# Shaping a nanobody against zebrafish NUDT18

The target was NUDT18, an 8-oxo-dGDP phosphatase from Danio rerio. The binding site spanned helices, strands and loops, mixing charged side chains with hydrophobic patches.

Target sequence: MDSQSSILEENLEKILRGEGLEFDSVAEQVDPVTLRKNVCYIVGAVIFNSKEEVLMVQEAKRECYGRWYLPAGRMEECESILEALQREVREEAGIDCQPITLLLVQEQGPRWVRFIFLAEETGGSLKTTAEADDESLQAHWWDRKSPLPLRAHDILSLIDAGLKYRRNPWFPVTQPVDFPCHVVCQRLFLTFISSRADADDRLWLLMSNNNTSHHPRLPIVVSFRTYISKAVSKLIEDCMPSSYISVHIRGILGVQHNGRIPGKTDGICFNTLVLLENTEEGAEIGSPPSLETDCYRWQEVTNQGLKAKIIERIKDGSVLPFQSL

Starting nanobody: QVQLQESGGGLVQAGGSLRLSCTTSGFTFSYYAFSWFRQAPGEEREFVGAISGSGGYTDYADSVKGRFTISRDNAKNTFYLQMNSLKTEDTAVYYCAKDIFGYSYGYTDSYFDYWGQGTQVTVSS

Predicted structure:
Amino acid sequence: MDSQSSILEENLEKILRGEGLEFDSVAEQVDPVTLRKNVCYIVGAVIFNSKEEVLMVQEAKRECYGRWYLPAGRMEECESILEALQREVREEAGIDCQPITLLLVQEQGPRWVRFIFLAEETGGSLKTTAEADDESLQAHWWDRKSPLPLRAHDILSLIDAGLKYRRNPWFPVTQPVDFPCHVVCQRLFLTFISSRADADDRLWLLMSNNNTSHHPRLPIVVSFRTYISKAVSKLIEDCMPSSYISVHIRGILGVQHNGRIPGKTDGICFNTLVLLENTEEGAEIGSPPSLETDCYRWQEVTNQGLKAKIIERIKDGSVLPFQSL
Amino acid sequence: QVQLQESGGGLVQAGGSLRLSCTTSGFTFSYYAFSWFRQAPGEEREFVGAISGSGGYTDYADSVKGRFTISRDNAKNTFYLQMNSLKTEDTAVYYCAKDIFGYSYGYTDSYFDYWGQGTQVTVSS
């Protein structure tokens, strides 16, 4: 095993654990994004008390005045995603919290992303009507049964996801990690699996080619003007134009961001699990699709332990849902 | 082309049993989790239960837990809903659905990319 293979395997393990990797330069010339100028990030929290009541805030905004929602709001400059969550919960509900895991990431193209967390109360006290301000009127624990005028009903499925996580915790947890990124992009954990009835599965990963680095790297796709997920489909269409290949974006393994330098580190890198399927009826494919470029290559995963972890993640693992609105 | 097809619905008396099947084609069955949903007239579609790709993990709505069992046969590209101790409240159209994200802990409609046409289950008193 050469040192390049060992480094690759270590990096793949980190991504599977939800850790981060140093963000490398992208192949394209792309201007950095800037928070509150051309990207908007939203954080929201699902928090339960010991009675499994959920933390709710009463909206102060004119359009939804007096209606109830989860604690949520926009990220500010120089904040991490986790810092923004803790600040918003404190401002709107008076509660200190510790994030446990992401439950969902939502997007409307590269300019708008929302992060929903399960979190736990660690201190503070509920905001009362005497403390009402522009952020919120008050906060309460909701028993999820009593009538409550909601701002929107989309939070009901998020609350349910939080409850299900508490009953059956997902492993590993998915938390944003402190790594700078200047664009909104995806690092692709892009898999092809050859399945035969009489043999073990074989697994390939798509790798970047033509880099001067001492070690191979996972591909990075940058999101420009369309939904973040569409950038993956564009790469496949360009590199593997076959009507028999189906692309399945399975979800997010990890999120990288740090936001420390406005206009330079306001980007986000999603580590995204992608599965390719051969949709040709009745065929079993022993090799991955042909590539119409030398920018990428297929790398077979021959380490049996690592292969088993990846296949288990695809068959039985949970990945963070990535929803385009 | 991805297809899911339910079968096994019908009329059954309260306290009885029924087994639904969902036969699939067009993808590698063992790599995906699946769920059963149901919809009674005038109500929203509700989650019934889910099964992971290997079958090692299952989850159920509280209303059916202990009475319904999901299983899968990866050799036949088919998964099942065994319904025992049926109640009139179980009357609904039952749908099978393919999970986009593998075995996720959220069961909203948008997490499923392909759905069957549905099969009617009617439980008489």

Numbering runs sequentially along each chain, not by an antibody scheme. All structures and binding effects were computed rather than measured, and may be mistaken.

At the start, the binder's CDR1 rested Y31 and Y32 against target residues including I193, H248 and I314. CDR2 gathered around target K315 and D316, while CDR3 reached target K164, W170 and P321. Each round mutated the incumbent, the best design up to that point.

## CDR2 and CDR3 around target D316 and K164

In round 1, grafting Y57R, D109E and S110E onto the starting design loosened its predicted grip. Binder Y57 had packed against target D316, whereas arginine only grazed that residue and its surroundings. Binder position 109 made no steady contact in either form, and position 110 exchanged a hydrogen bond to target Q323 for one to S157. Hydrogen bonds from binder Y31 and G53 also disappeared. Losing the aromatic ring may have hurt, but no mutation was tested separately, and all were discarded.

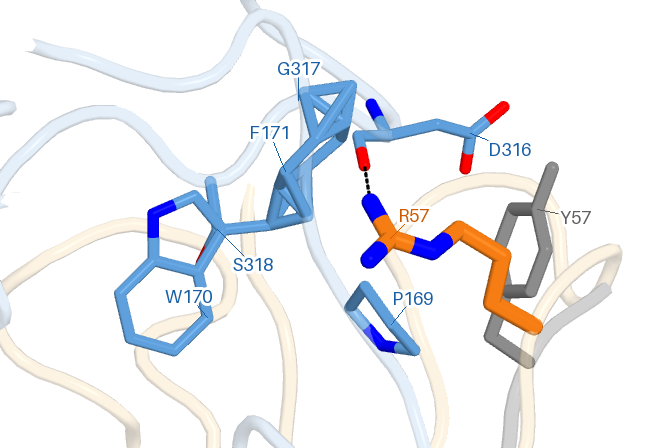
Y57R is shown near target P169, W170 and D316, with the old side chain gray, the new one orange and target residues blue. Here and below, any dashes link polar atoms that lie close in one sampled model; only those that persist from model to model count as bonds in the text.

With Y103F and Y107L in round 2, the binder was predicted to bind about as before. Binder residue 103 hydrogen-bonded to target S318 through its backbone, so removing the hydroxyl left that bond intact. Binder L107 preserved the tyrosine's packing against target K164 and added D160, although binder Y105 lost target Y165. Neither replaced tyrosine seemed essential, and the incumbent stayed.

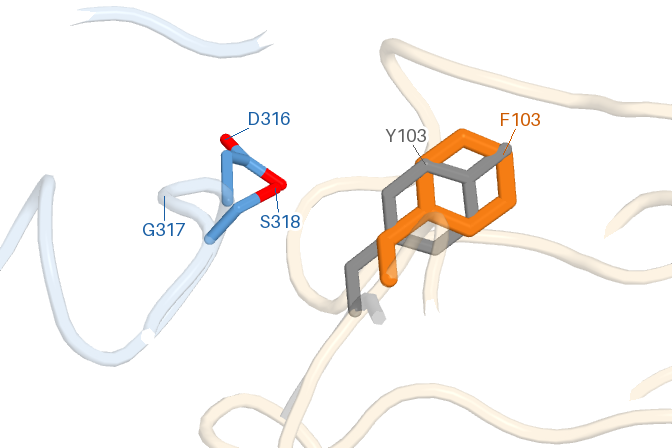
Y103F is shown beside target D316, G317 and S318.

In round 3, F34M, Y57R and Y107E rendered the modelled binder less sticky. Binder residue 34 had no steady target contact before or after. Binder R57 gave up packing on target D316 to lie against W170 and hydrogen-bond to the P169 backbone. Binder E107 formed a salt bridge with target K164 but also approached D160, whose like charge may have offset the benefit. The pose shifted, CDR1 lost hydrogen bonds to target E277 and S195, and the mutations were dropped.

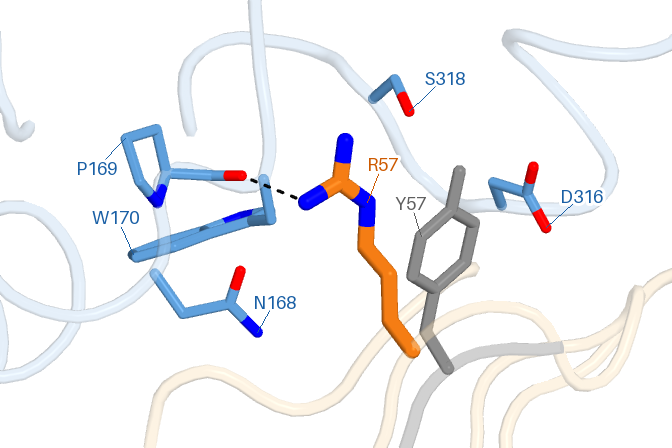
Y57R is shown among target N168, P169, W170, D316 and S318.

Adding G56R and Y105F in round 4 slightly improved the predicted grip. Binder G56 had made no steady contact, while arginine reached target E312 and formed a salt bridge. Binder Y105 had nestled against target L103, A161, Y165 and W170, but F105 merely brushed N168. The new charge pair offered a plausible explanation, though the two effects could not be separated. Both mutations entered the incumbent.

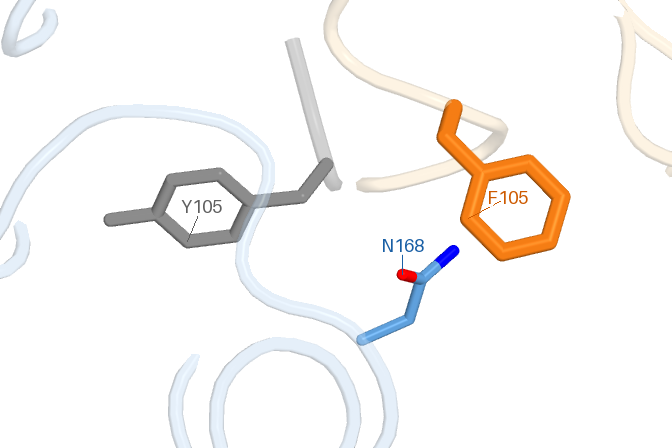
Y105F is shown near target N168, with the old binder laid onto the new pose.

With F105Y and Y107L in round 5, the binder was expected to hold on much as before. The restored Y105 went from skimming target N168 to hydrogen-bonding with it, and packed against target K164 and W170. Binder residue 107 traded a backbone hydrogen bond to target K164 for packing on A161, and binder D59 lost its bond to target N168. Gains and losses may have balanced, and the incumbent was retained.

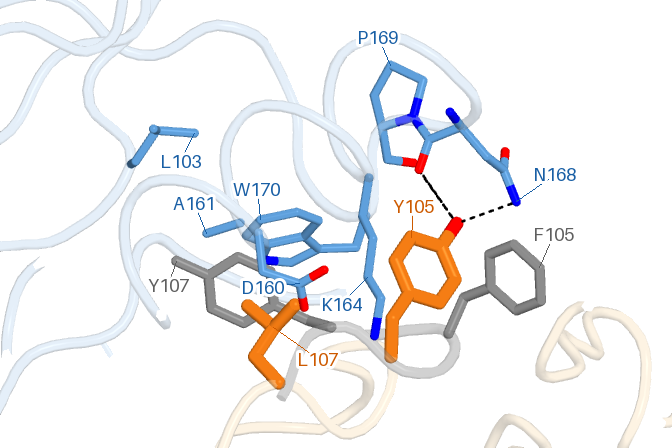
F105Y and Y107L are shown with target A161, K164, N168 and W170.

In round 6, A33S and Y57R left the modelled binder about as sticky as the incumbent. Binder S33 made glancing contact with target K315, where alanine had made no steady contact. Binder R57 replaced packing on target D316 with a hydrogen bond to its backbone. Elsewhere, binder R56 lost its salt bridge to target E312 while binder D59 gained one to target K164, perhaps in compensation. Neither mutation was kept.

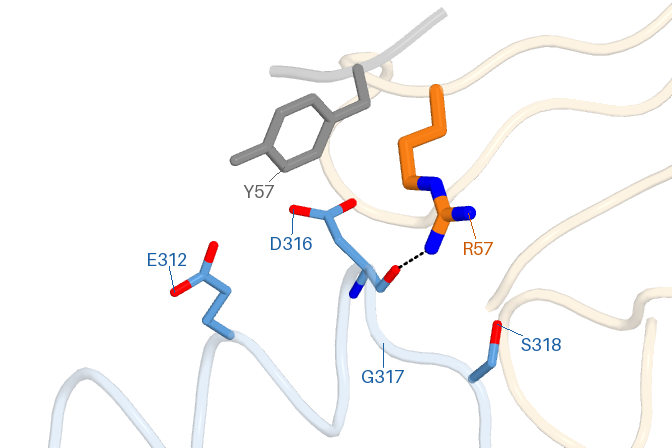
Y57R is shown beside target E312, D316, G317 and S318.

## Charged positions in CDR2 and at the base of CDR3

Grafting K98R onto the incumbent in round 7 improved its predicted grip. Both lysine and arginine only grazed target H248, so the contacts did not explain the gain. Arginine's broad guanidinium group could have suited the nearby acidic target residue E277, but that was an inference. Because it came alone, K98R earned the credit, and it was carried forward.

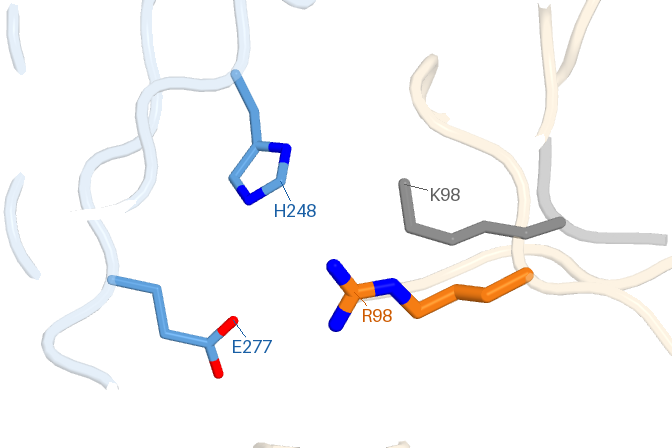
K98R is shown with target H248 and E277.

With D59R in round 8, the binder was predicted to bind about as avidly as before. Binder D59 had formed a salt bridge with target K164, and arginine packed against that lysine instead. Tolerance of a full charge reversal suggested that the bridge contributed little on balance, as often happens when water competes for charged groups. The incumbent kept D59.

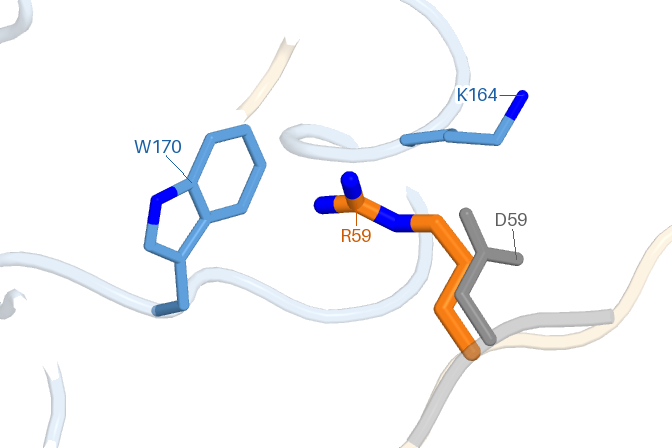
D59R is shown near target K164 and W170.

In round 9, R56G, R98K and Y107L made the binder less sticky in the model. Glycine at binder position 56 removed salt bridges to target E312 and D316, while binder K98 skimmed target H248 as arginine had. Binder L107 packed against target K164, which the tyrosine had only brushed. Undoing the favorable K98R probably contributed to the decline, and the lost bridges may have too. The incumbent retained both arginines.

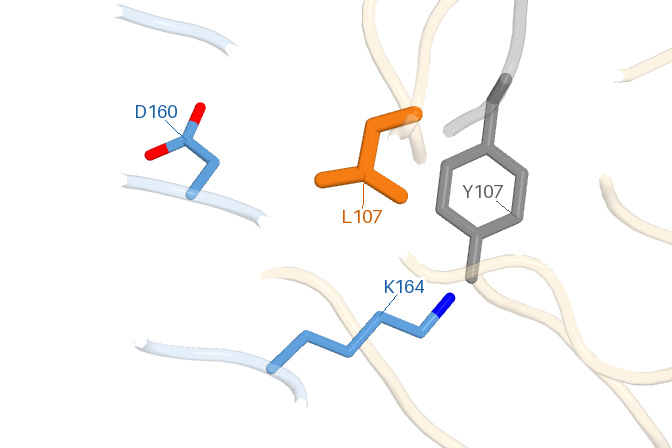
Y107L is shown beside target D160 and K164.

## The loops facing target W170 and P321

Introducing Y57R, F105Y and Y107L in round 10 probably loosened the predicted grip. Binder Y57 had rested against target W170 and D316, whereas arginine hydrogen-bonded to N168 and the D316 backbone. Binder Y105 kept target W170 but left L104 and P321 for K164 and N168, and binder L107 settled against target A161. The added hydrogen bonds apparently failed to repay the lost packing, which included that of binder Y31 on target K315. The incumbent stood.

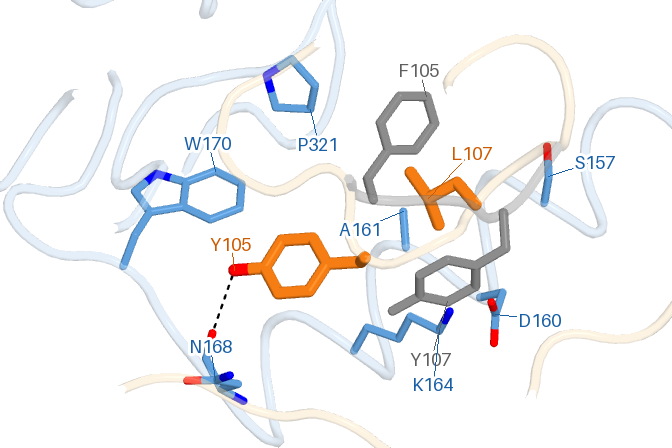
F105Y and Y107L are shown among target A161, K164, N168, W170 and P321.

With only Y57R and F105Y in round 11, the modelled binder probably bound less avidly than the incumbent. Binder residue 57 again exchanged its packing for hydrogen bonds, now to target S318 and the D316 backbone. Binder Y105 lost target L104 but packed broadly, including against L103, W170 and P321, and hydrogen-bonded to W170 and T174. Burying polar groups costs them their bonds to water, which may explain why these contacts did not help. Neither mutation was adopted.

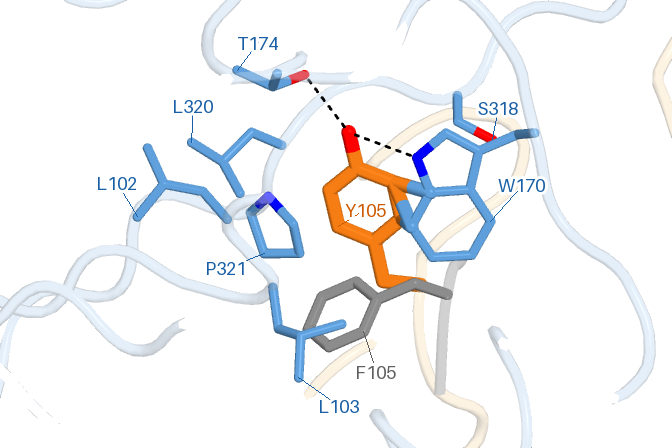
F105Y is shown with target L103, W170, T174 and P321, with the old binder laid onto the new pose.

In round 12, F34M, G106P and Y107L rendered the binder stickier in the prediction. None of the new residues touched the target steadily, and of the old ones only Y107 had grazed target K164. Elsewhere, binder S30 and S54 gained contacts with target K315, while some hydrogen bonds to target E277 and D316 were lost. Proline might have stiffened CDR3, or methionine adjusted the packing beneath CDR1, but direct contacts did not explain the result. All three mutations joined the incumbent.

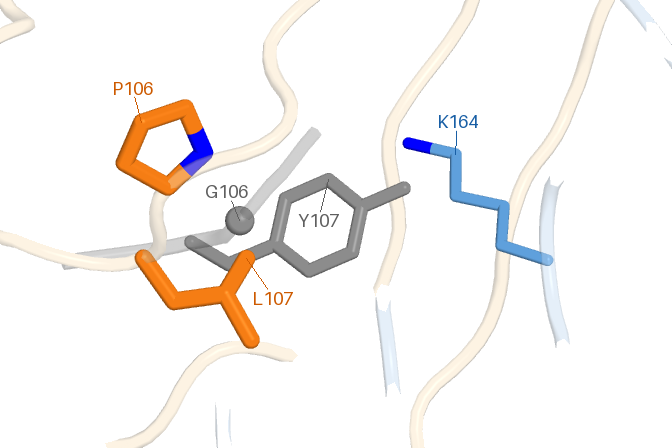
Y107L and G106P are shown with target K164.

Grafting Y103I and Y111T onto the incumbent in round 13 left its predicted grip essentially unchanged. Binder Y103 had packed against target K164, W170 and G317, while isoleucine only skimmed W170 and D316. Binder T111 lost the tyrosine's hydrogen bond to target Q323. New packing by binder S104 on target P321 and binder P106 on target L104 may have compensated. The incumbent kept both tyrosines.

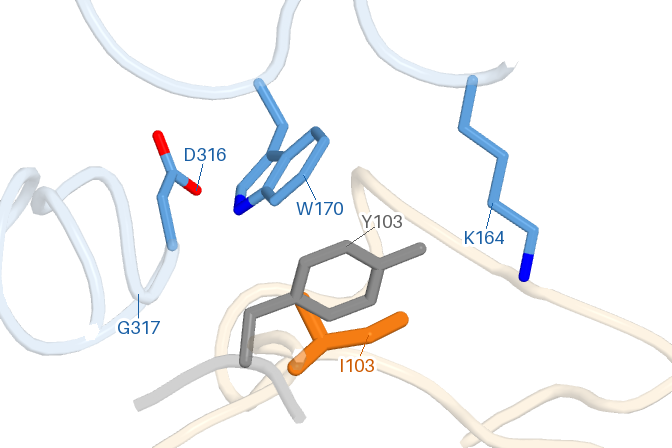
Y103I is shown near target K164, W170, D316 and G317.

With T28S and F105W in round 14, the binder was expected to bind much as before. Binder S28 hydrogen-bonded to target S195, which threonine had touched only lightly. Binder W105 kept the phenylalanine's contacts with target A161, W170 and P321, exchanging L104 and S157 for L103. The patch seemed to accept a larger ring without rewarding it, and neither mutation was retained.

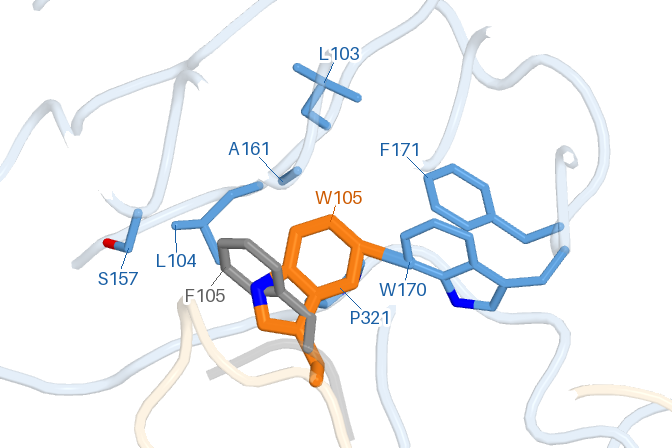
F105W is shown among target L103, L104, S157, A161, W170 and P321.

## The interface as a whole

The best design was the incumbent from round 12, carrying F34M, G56R, K98R, Y105F, G106P and Y107L. Its predicted binding was far better than that of the start, and its interface was modelled with confidence.

Final nanobody: QVQLQESGGGLVQAGGSLRLSCTTSGFTFSYYAMSWFRQAPGEEREFVGAISGSGRYTDYADSVKGRFTISRDNAKNTFYLQMNSLKTEDTAVYYCARDIFGYSFPLTDSYFDYWGQGTQVTVSS

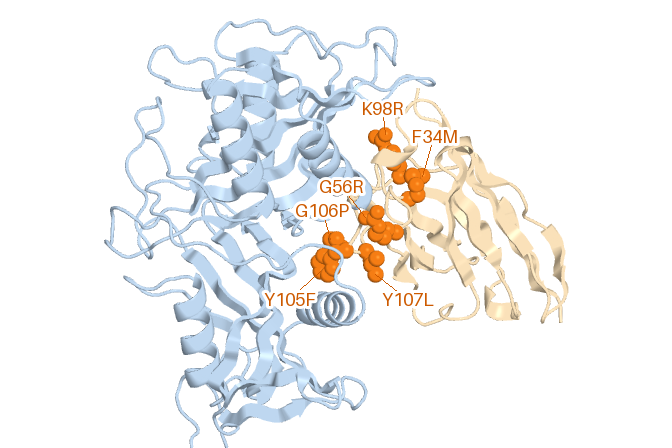
The final complex is shown with the target pale blue, the binder pale orange and the side chains that differ from the start as orange spheres.

The predictions favored arginines facing the target's acidic residues. In the final model, binder R98 formed a salt bridge with target E277, and binder R56 bridged to target E312 and D316. Only the benefit of R98 was shown in isolation. Binder M34, P106 and L107 were favored as a group, possibly for shaping the loops.

Aromatic residues supplied much of the packing. Binder Y31 and Y32, never varied, covered the target around I193, H248, L275 and I314, while the backbone of binder G53 and S54 held target K315. Binder Y57 lay against target W170 and D316, and binder F105 occupied the target patch of L104, A161, W170 and P321. Only aromatic rings were tried at position 105, with no clear winner, and binder positions 59, 103 and 111 appeared tolerant.

The predictions argued against giving up R56 and R98 together. More tentatively, since other mutations came along, they disfavored an acid at binder position 107 beside target D160, and an arginine in place of binder Y57, a swap that never featured in an improvement.